Interviewer: A loop tryptophan marks this site on a PadR family transcriptional regulator from a Gemmatimonadota bacterium.

The target sequence is: MTRPASMKTNWFHILLAVADAPLHGYGIRQEVAERTGGTVTLWPGVLYRSLKALMELGWIRESDPPDDAPADARRRRFYAVTPSGLEALGREAGRMNAYLQAARDKGVPFRHV

The starting minibinder, our initial parent sequence, is: MSKDEKILEKLYDKLIEEYGYEPMEADKMVDIVRLYMIEGKSPEQMGLTPEEREKGKKVAKIYKKLKRES

A model of the two together, with the target as the first chain:
């Protein structure tokens, strides 16, 4: 049984953005930019191609707007993480944690960003 | 809601109802127009295919017409 390849960085950020509540595409771009301090910007070409790929994988799905969504956003398509997507996100987070631990064990000083 | 946001909502509805766009494609075009026409971002940085650029130009014209009529 082969181990799955690592997740694309853009896919990780999208899944994390919707992990706790659905968002529409513009909201995903905003959440990722805010959380990464602007170092990751999901421009429309990459963003919407990634959303399509994640839907084809079954890792996100279309969702009803959350109850607190503004009235003007209710017509937009919201995206929610699926159980398979949450599992894939958790596997990638686990891999990243193992890499961080290895760096710590080797004495790499972590930088605050 | 700002006047620009109201026009973008009309644009979305028009793309669905009059031009037959699928919802994700309409969201993409509205996002492109917001970035280009309102936020002043360059289309070159948006990672668009030539087809997406051509569609974006057409959708931007529709937005300008809606803004003029508002």
């Amino acid at each position: 049984m082969t181990r799955p390849a690592s997740m694309k960085t853009n896919w990780f950020h999208i899944l994390l953005a919707v992990a706790d509540a659905p968002l529409h595409g513009y909201g995903i771009r905003q959440e990722v930019a805010e959380r990464t301090g602007g170092t990751v910007t999901l421009w429309p070409g990459v963003l919407y191609r990634s959303l399509k790929a994640l839907m084809e994988l079954g890792w996100i799905r279309e969702s009803d707007p959350p109850d607190d969504a503004p009235a003007d956003a209710r017509r937009r398509r919201f995206y929610a993480v699926t159980p398979s997507g949450l599992e894939a996100l958790g596997r990638e987070a686990g891999r990243m944690n193992a890499y961080l631990q290895a760096a710590r064990d080797k004495g790499v000083p972590f930088r605050h960003v | 809601m700002s006047k620009d946001e109201k026009i973008l909502e009309k644009l979305y509805d028009k793309l669905i109802e009059e031009y037959g766009y699928e919802p994700m494609e309409a969201d993409k075009m509205v996002d492109i127009v917001r970035l280009y026409m309102i936020e002043g971002k360059s289309p070159e940085q948006m990672g668009l295919t030539p087809e997406e650029r051509e569609k974006g130009k057409k959708v931007a014209k529709i937005y300008k017409k809606l803004k003029r009529e508002s």

How are its mutants judged?

Designer: Structures and binding effects alike come from a computer model of the interface, and nothing is measured.

Interviewer: What do the binder mutations M24E and D31E do?

Designer: M24 rests against target L51 and Y79, while D31 pairs with target R29 and touches Y48. The mutant is predicted to bind worse. E24 forms a salt bridge with target R77, and E31 keeps target R29 while shifting to Y26 and P44. The added charge pair may not repay the lost hydrophobic packing.

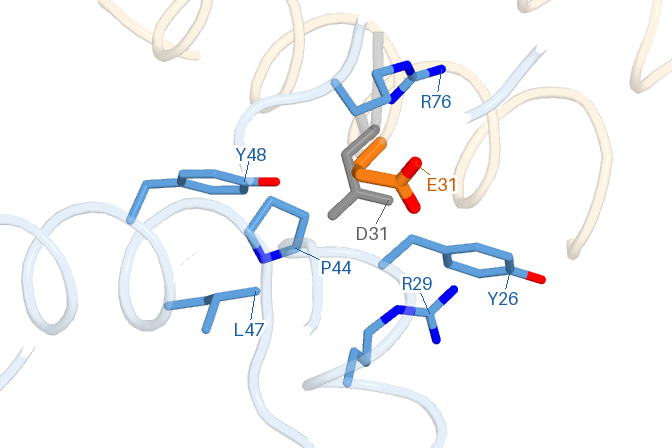
D31E near target Y26, R29 and Y48, with the old side chain gray, the new one orange and target residues blue. In every panel, a dashed line is a polar contact in that particular model; only those that persist from model to model count as bonds in the text.

Interviewer: And M1N with I32N?

Designer: M1 touches target D72, and I32 meets target P44. This is a far poorer predicted binder. N1 has no stable partner, and N32 still lies against the proline, whose nonpolar ring probably suits an amide poorly.

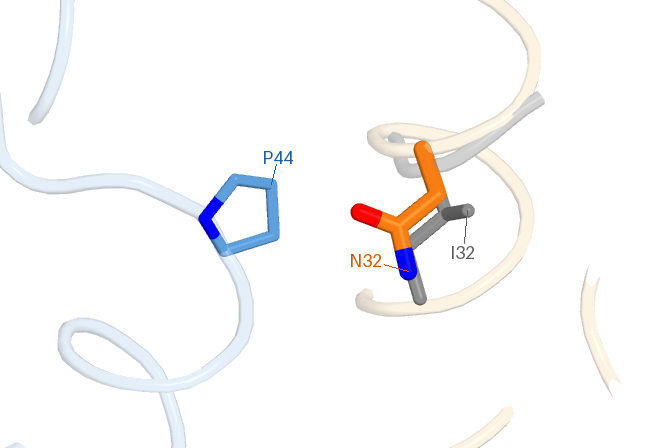
I32N beside target P44.

Interviewer: What about M1Y and E9W?

Designer: Both original residues touch target D72, and E9, in helix 1, also pairs with target R76. Predicted binding is worse. Y1 reaches target P70 and W9 stays on target D72, but the salt bridge disappears, which plausibly matters beside an arginine-rich loop.

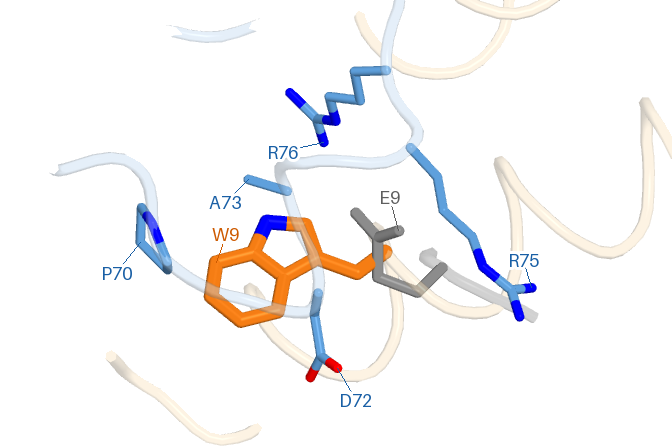
E9W with target D72, R75 and R76.

Interviewer: How do D31S and E39F fare?

Designer: In helix 2, D31 engages target R29 and Y48, while E39 grazes target Y26. The mutant is expected to be a much weaker binder. S31 hydrogen-bonds to target Y48, and F39 finds no lasting contact. Removing acids may make the binder a poorer match for this basic surface.

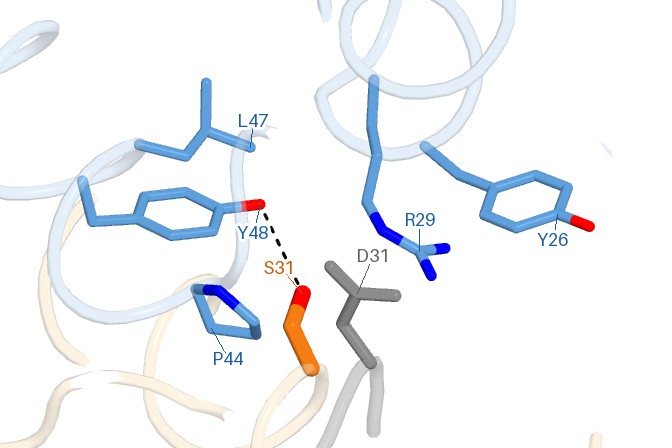
D31S among target Y26, R29 and Y48.

Interviewer: Suppose E9W comes with M46L?

Designer: E9 contacts target D72 and R76. M46, in a binder loop, sits on target P44 and shares a backbone hydrogen bond with target G45. The pair is predicted to bind far worse. L46 keeps those contacts and adds target W43, while W9 lies against target R75. The lost R76 salt bridge is again a suspect, though leucine's branched shape could contribute.

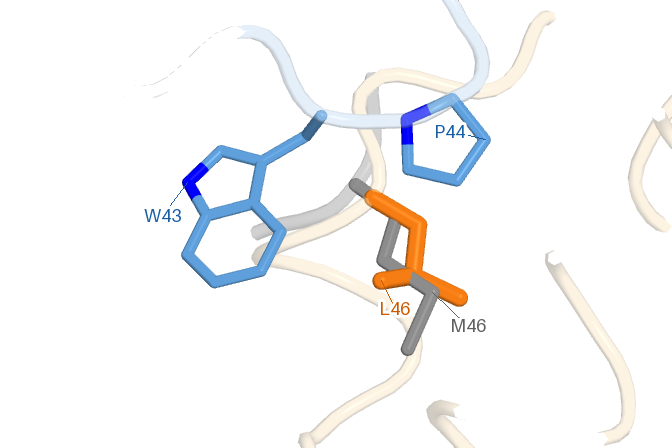
M46L beside target W43 and P44.

Interviewer: What happens with D27M and L48R?

Designer: D27 leans on target Y48, and L48 only brushes target P44 and G45. Predicted binding is much worse. The model cannot place this mutant reliably, so contacts offer no explanation, although extra positive charge may be unwelcome here.

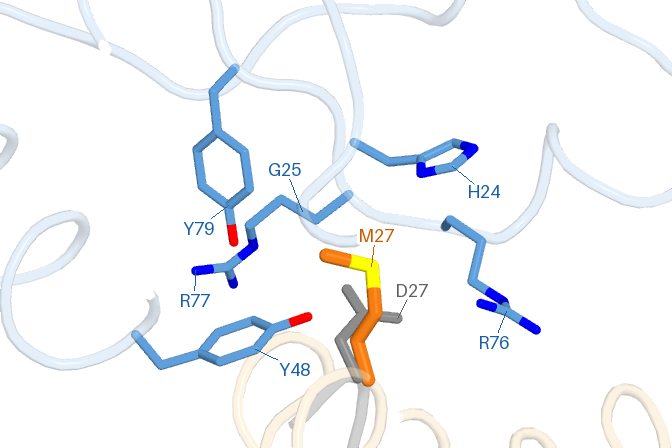
D27M laid onto the parent's pose, near target Y48, R76 and R77.

Interviewer: And L35Y with E52T?

Designer: L35 nestles among target R29, W43 and P44, and E52, in helix 3, pairs with target R49. The result is a far poorer predicted binder. Y35 keeps its neighbors, adds target Y26 and hydrogen-bonds to target R29, while binder D31 switches from that arginine to target R76. T52 loses the salt bridge. Either crowding or the missing acid could be responsible.

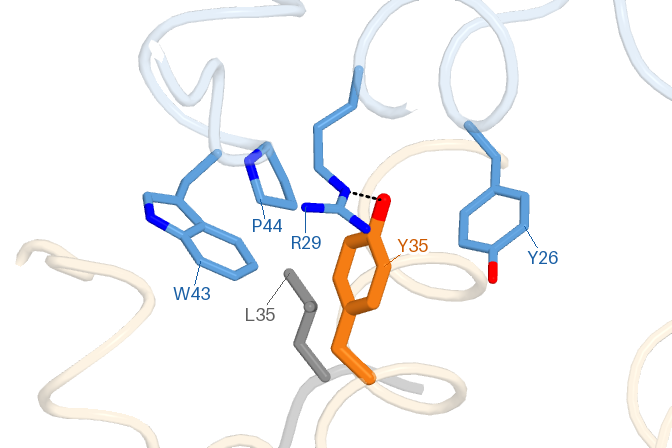
L35Y among target Y26, R29, W43 and P44.

Interviewer: What of M24K and I32V?

Designer: M24 covers target L51 and Y79, and I32 touches target P44. A much weaker binder is expected. No dependable arrangement emerges, so reduced hydrophobic contact and repulsion of the lysine are only guesses.

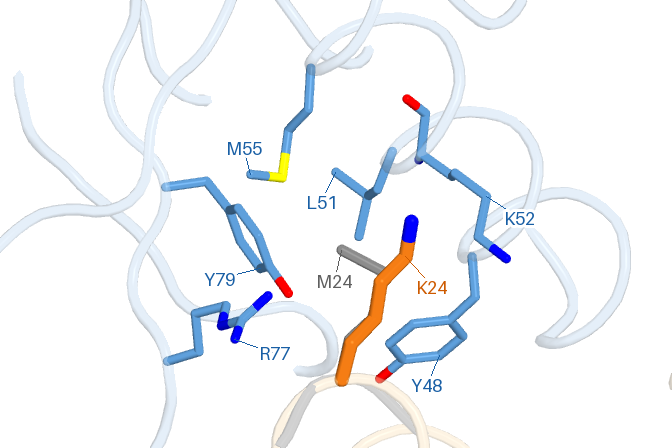
M24K laid onto the parent's pose, near target L51, K52 and Y79.

Interviewer: How about Y12F and E39A?

Designer: Y12 lies along target R75 and R76, hydrogen-bonding to the former's backbone, and E39 skims target Y26. This mutant is predicted to bind far worse. F12 hardly reaches target R75, and A39 has no steady partner. Both positions lose polar groups, but their shares of the cost are unclear.

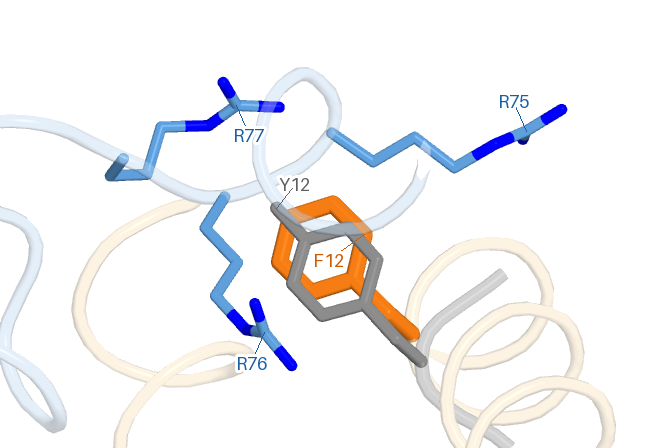
Y12F beside target R75, R76 and R77.

Interviewer: And M46R with E52K?

Designer: M46 holds target P44 and G45, and E52 pairs with target R49. Predicted binding becomes much worse. R46 loses its hold, K52 puts a positive charge near target R49, and binder G47 loses its backbone hydrogen bond to that arginine. Repulsion probably helps dislodge the binder loop.

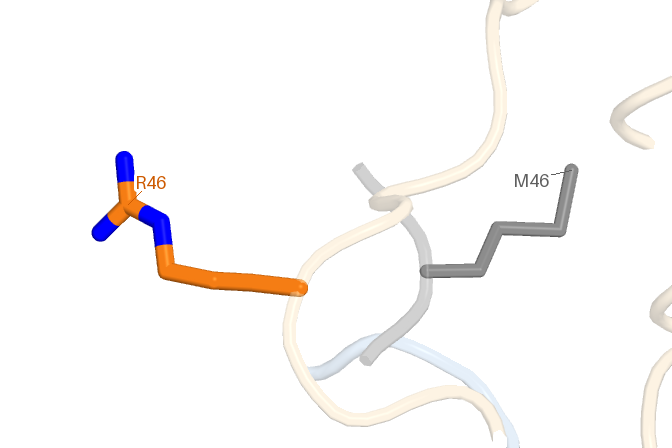
M46R, with the old binder laid onto the new pose and no target residue near enough to draw.

Interviewer: What do Y12Q and E17D do?

Designer: Y12 contacts target R75 and R76, whereas E17 has no regular partner. The mutant is predicted to bind better and becomes the parent sequence. Q12 rests on target R75, D17 forms a salt bridge with it, and binder I16 joins them. Binder D13 gains target R74, though binder D31 loses target R29. Helix 1 seems to fit the arginine loop more closely, even without the tyrosine's hydrogen bond, but neither mutation can be credited alone.

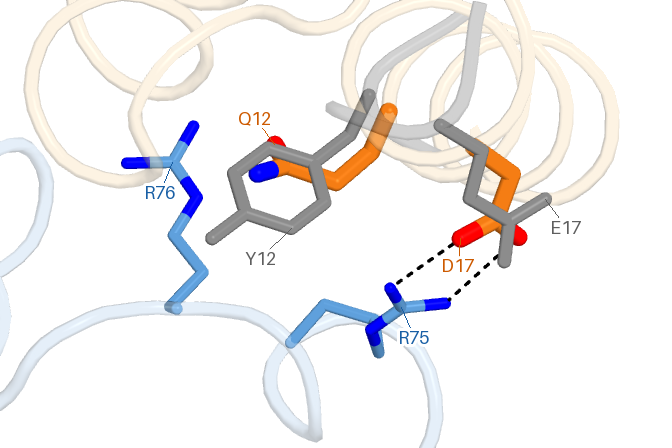
Y12Q and E17D with target R75 and R76.

Interviewer: On that parent, what about D31E and G47P?

Designer: D31 now touches target Y26, hydrogen-bonds to Y48 and pairs with R76. The backbone of binder G47 bonds to target R49. This is a poorer predicted binder. E31 touches target Y26 and P44, and P47 meets target W43. Those contacts probably fail to replace the lost polar bonds.

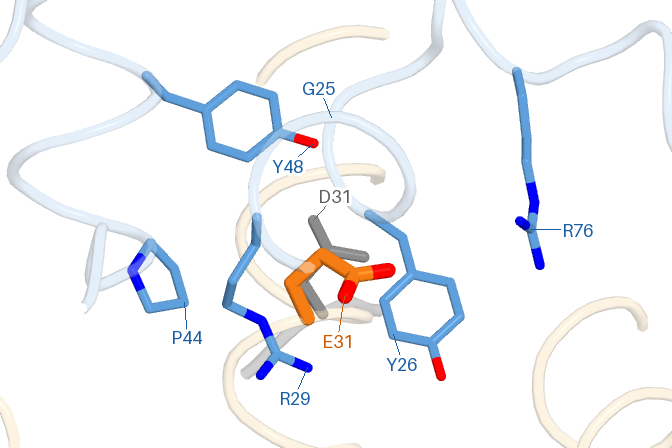
D31E among target Y26, P44, Y48 and R76.

Interviewer: And D17E with D31N?

Designer: D17 pairs with target R75, and D31 with target R76 beside the tyrosines. The mutant is expected to be a far weaker binder. N31 keeps only the hydrogen bond to target Y48, E17 disengages, and binder Q12 and I16 leave target R75. Both positions appear to prefer aspartate's combination of short reach and charge.

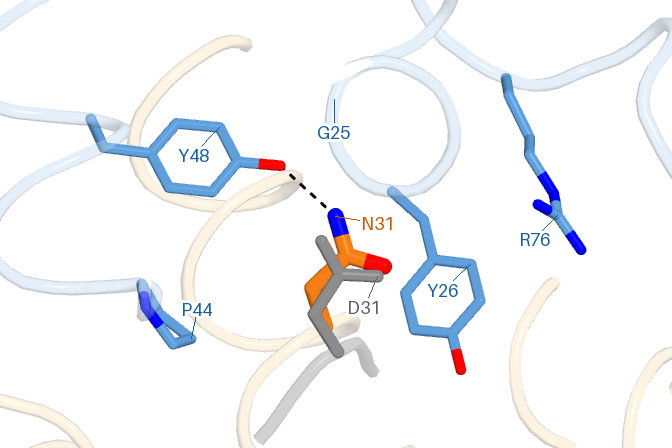
D31N near target Y26, Y48 and R76.

Interviewer: How do P23Q and K28L fare?

Designer: In helix 2, P23 touches target R77 and K28 touches target Y48. This is a better predicted binder, and both mutations join the parent sequence. Q23 hydrogen-bonds to target R77 and the backbone of R75 and R76, while binder E22 gains a salt bridge to target R77. L28 spans target P44 and Y48, as binder I32 leaves that proline. The amide likely secures the loop and leucine likely suits the rings, though their effects are not separated.

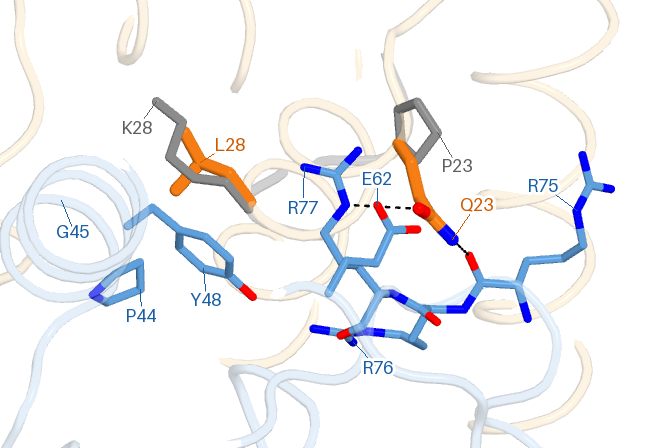
P23Q and K28L with target P44, Y48, R75, R76 and R77.

Interviewer: What about D27W and Q45A?

Designer: D27 now touches target Y48, pairs with R76 and bonds to the backbone of R77. Binder Q45 lies against target W43. Predicted binding is far worse. The mutant's placement is too uncertain to give contacts, but tryptophan may be too bulky for the aspartate's polar niche.

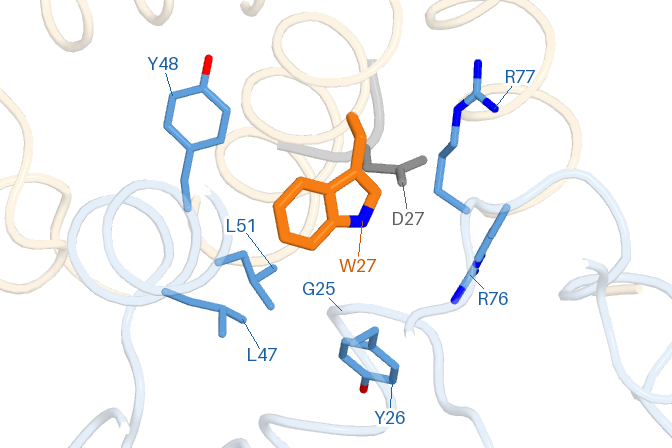
D27W near target Y48, R76 and R77.

Interviewer: And D31Y with T49A?

Designer: D31 engages target Y26, Y48 and R76, while T49 just grazes target R49. A weaker binder is expected. Y31 contacts target Y26, P44 and L47 and hydrogen-bonds to R29 and the L42 backbone. Yet neither it nor binder D27 now pairs with target R76, a loss that may outweigh the added packing.

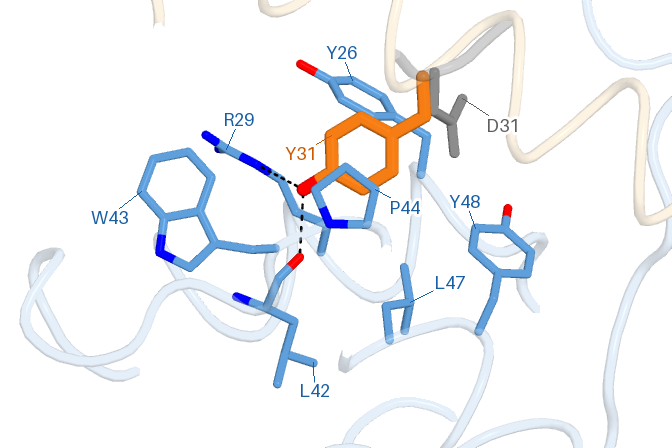
D31Y among target Y26, R29, L42, P44 and L47.

Interviewer: What happens with E5L and L48Q?

Designer: E5 sits near the like charge of target D72, and L48 brushes target G45. The mutant is predicted to bind much worse. L5 scarcely meets target D72, and Q48 has no stable contact, which explains little. The cost may be indirect, since binder D13 loses target R74 and binder Q23 loses hydrogen bonds to target R76 and R77.

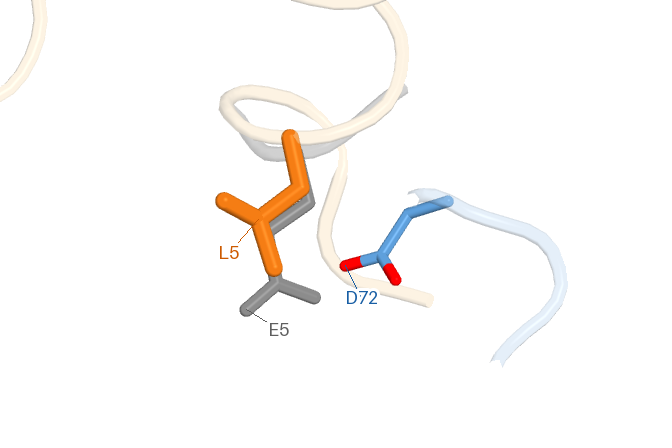
E5L beside target D72.

Interviewer: How about Q23W and E39I?

Designer: Q23 hydrogen-bonds along the target's arginine loop, and E39 now bonds to target Y26. This makes a far poorer predicted binder. W23 lies against target E62, R77 and Y79, I39 only skims target Y26, and salt bridges to target R74 and R77 vanish. Hydrophobic bulk seems a poor substitute for these hydrogen bonds.

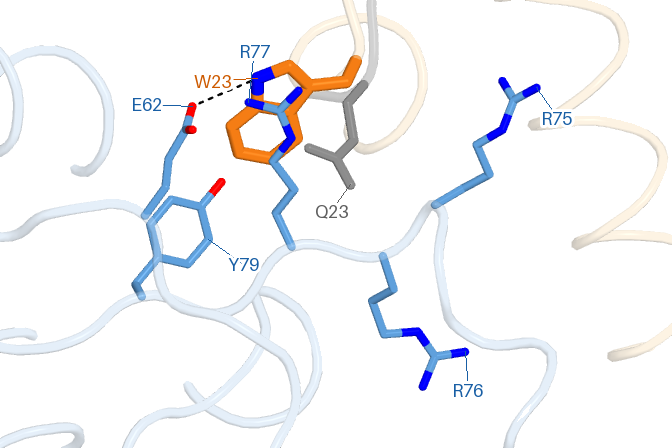
Q23W near target E62, R77 and Y79.

Interviewer: And Q45P with L48V?

Designer: Q45 rests on target W43, and L48 lightly touches target G45. The mutant is expected to be a much weaker binder. P45 still meets the tryptophan and V48 remains marginal, so local contacts do not explain it. A stiffer loop might shift the binder, whose D13 and Q23 again lose bonds to the arginine loop.

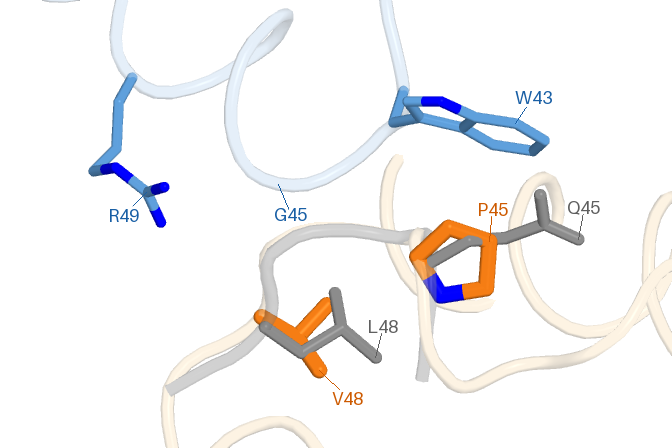
Q45P and L48V with target W43, G45 and R49.

Interviewer: Which design comes out best, and what does this target want?

Designer: The best carries Y12Q, E17D, P23Q and K28L and is predicted to bind far better than the start, with a confidently modelled interface.

Its sequence is: MSKDEKILEKLQDKLIDEYGYEQMEADLMVDIVRLYMIEGKSPEQMGLTPEEREKGKKVAKIYKKLKRES

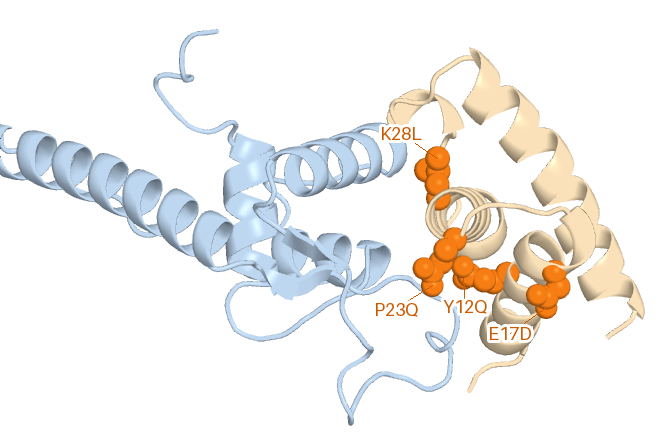
The final complex, with the target pale blue, the binder pale orange and side chains that differ from the start as orange spheres.

Designer: The predictions favor acids and amides facing the target's R74 to R77 loop: binder E9, D13, D17, E22, D27 and D31 for salt bridges, Q23 for hydrogen bonds, and Q12 lying alongside. They favor nonpolar side chains at binder M24, L28, L35 and M46, over the target surface around W43, P44, Y48 and Y79. At the edges, binder E39 bonds to target Y26, while binder E52 and the G47 backbone hold target R49.

Because mutations come in pairs, lessons about single positions remain inferences. Still, the predictions argue against adding positive charge, putting aromatics at binder positions 9, 23, 27 or 35, replacing D31 even with glutamate or asparagine, and introducing proline at 45 or 47. Even binder L48, which hardly meets the target, seems best kept.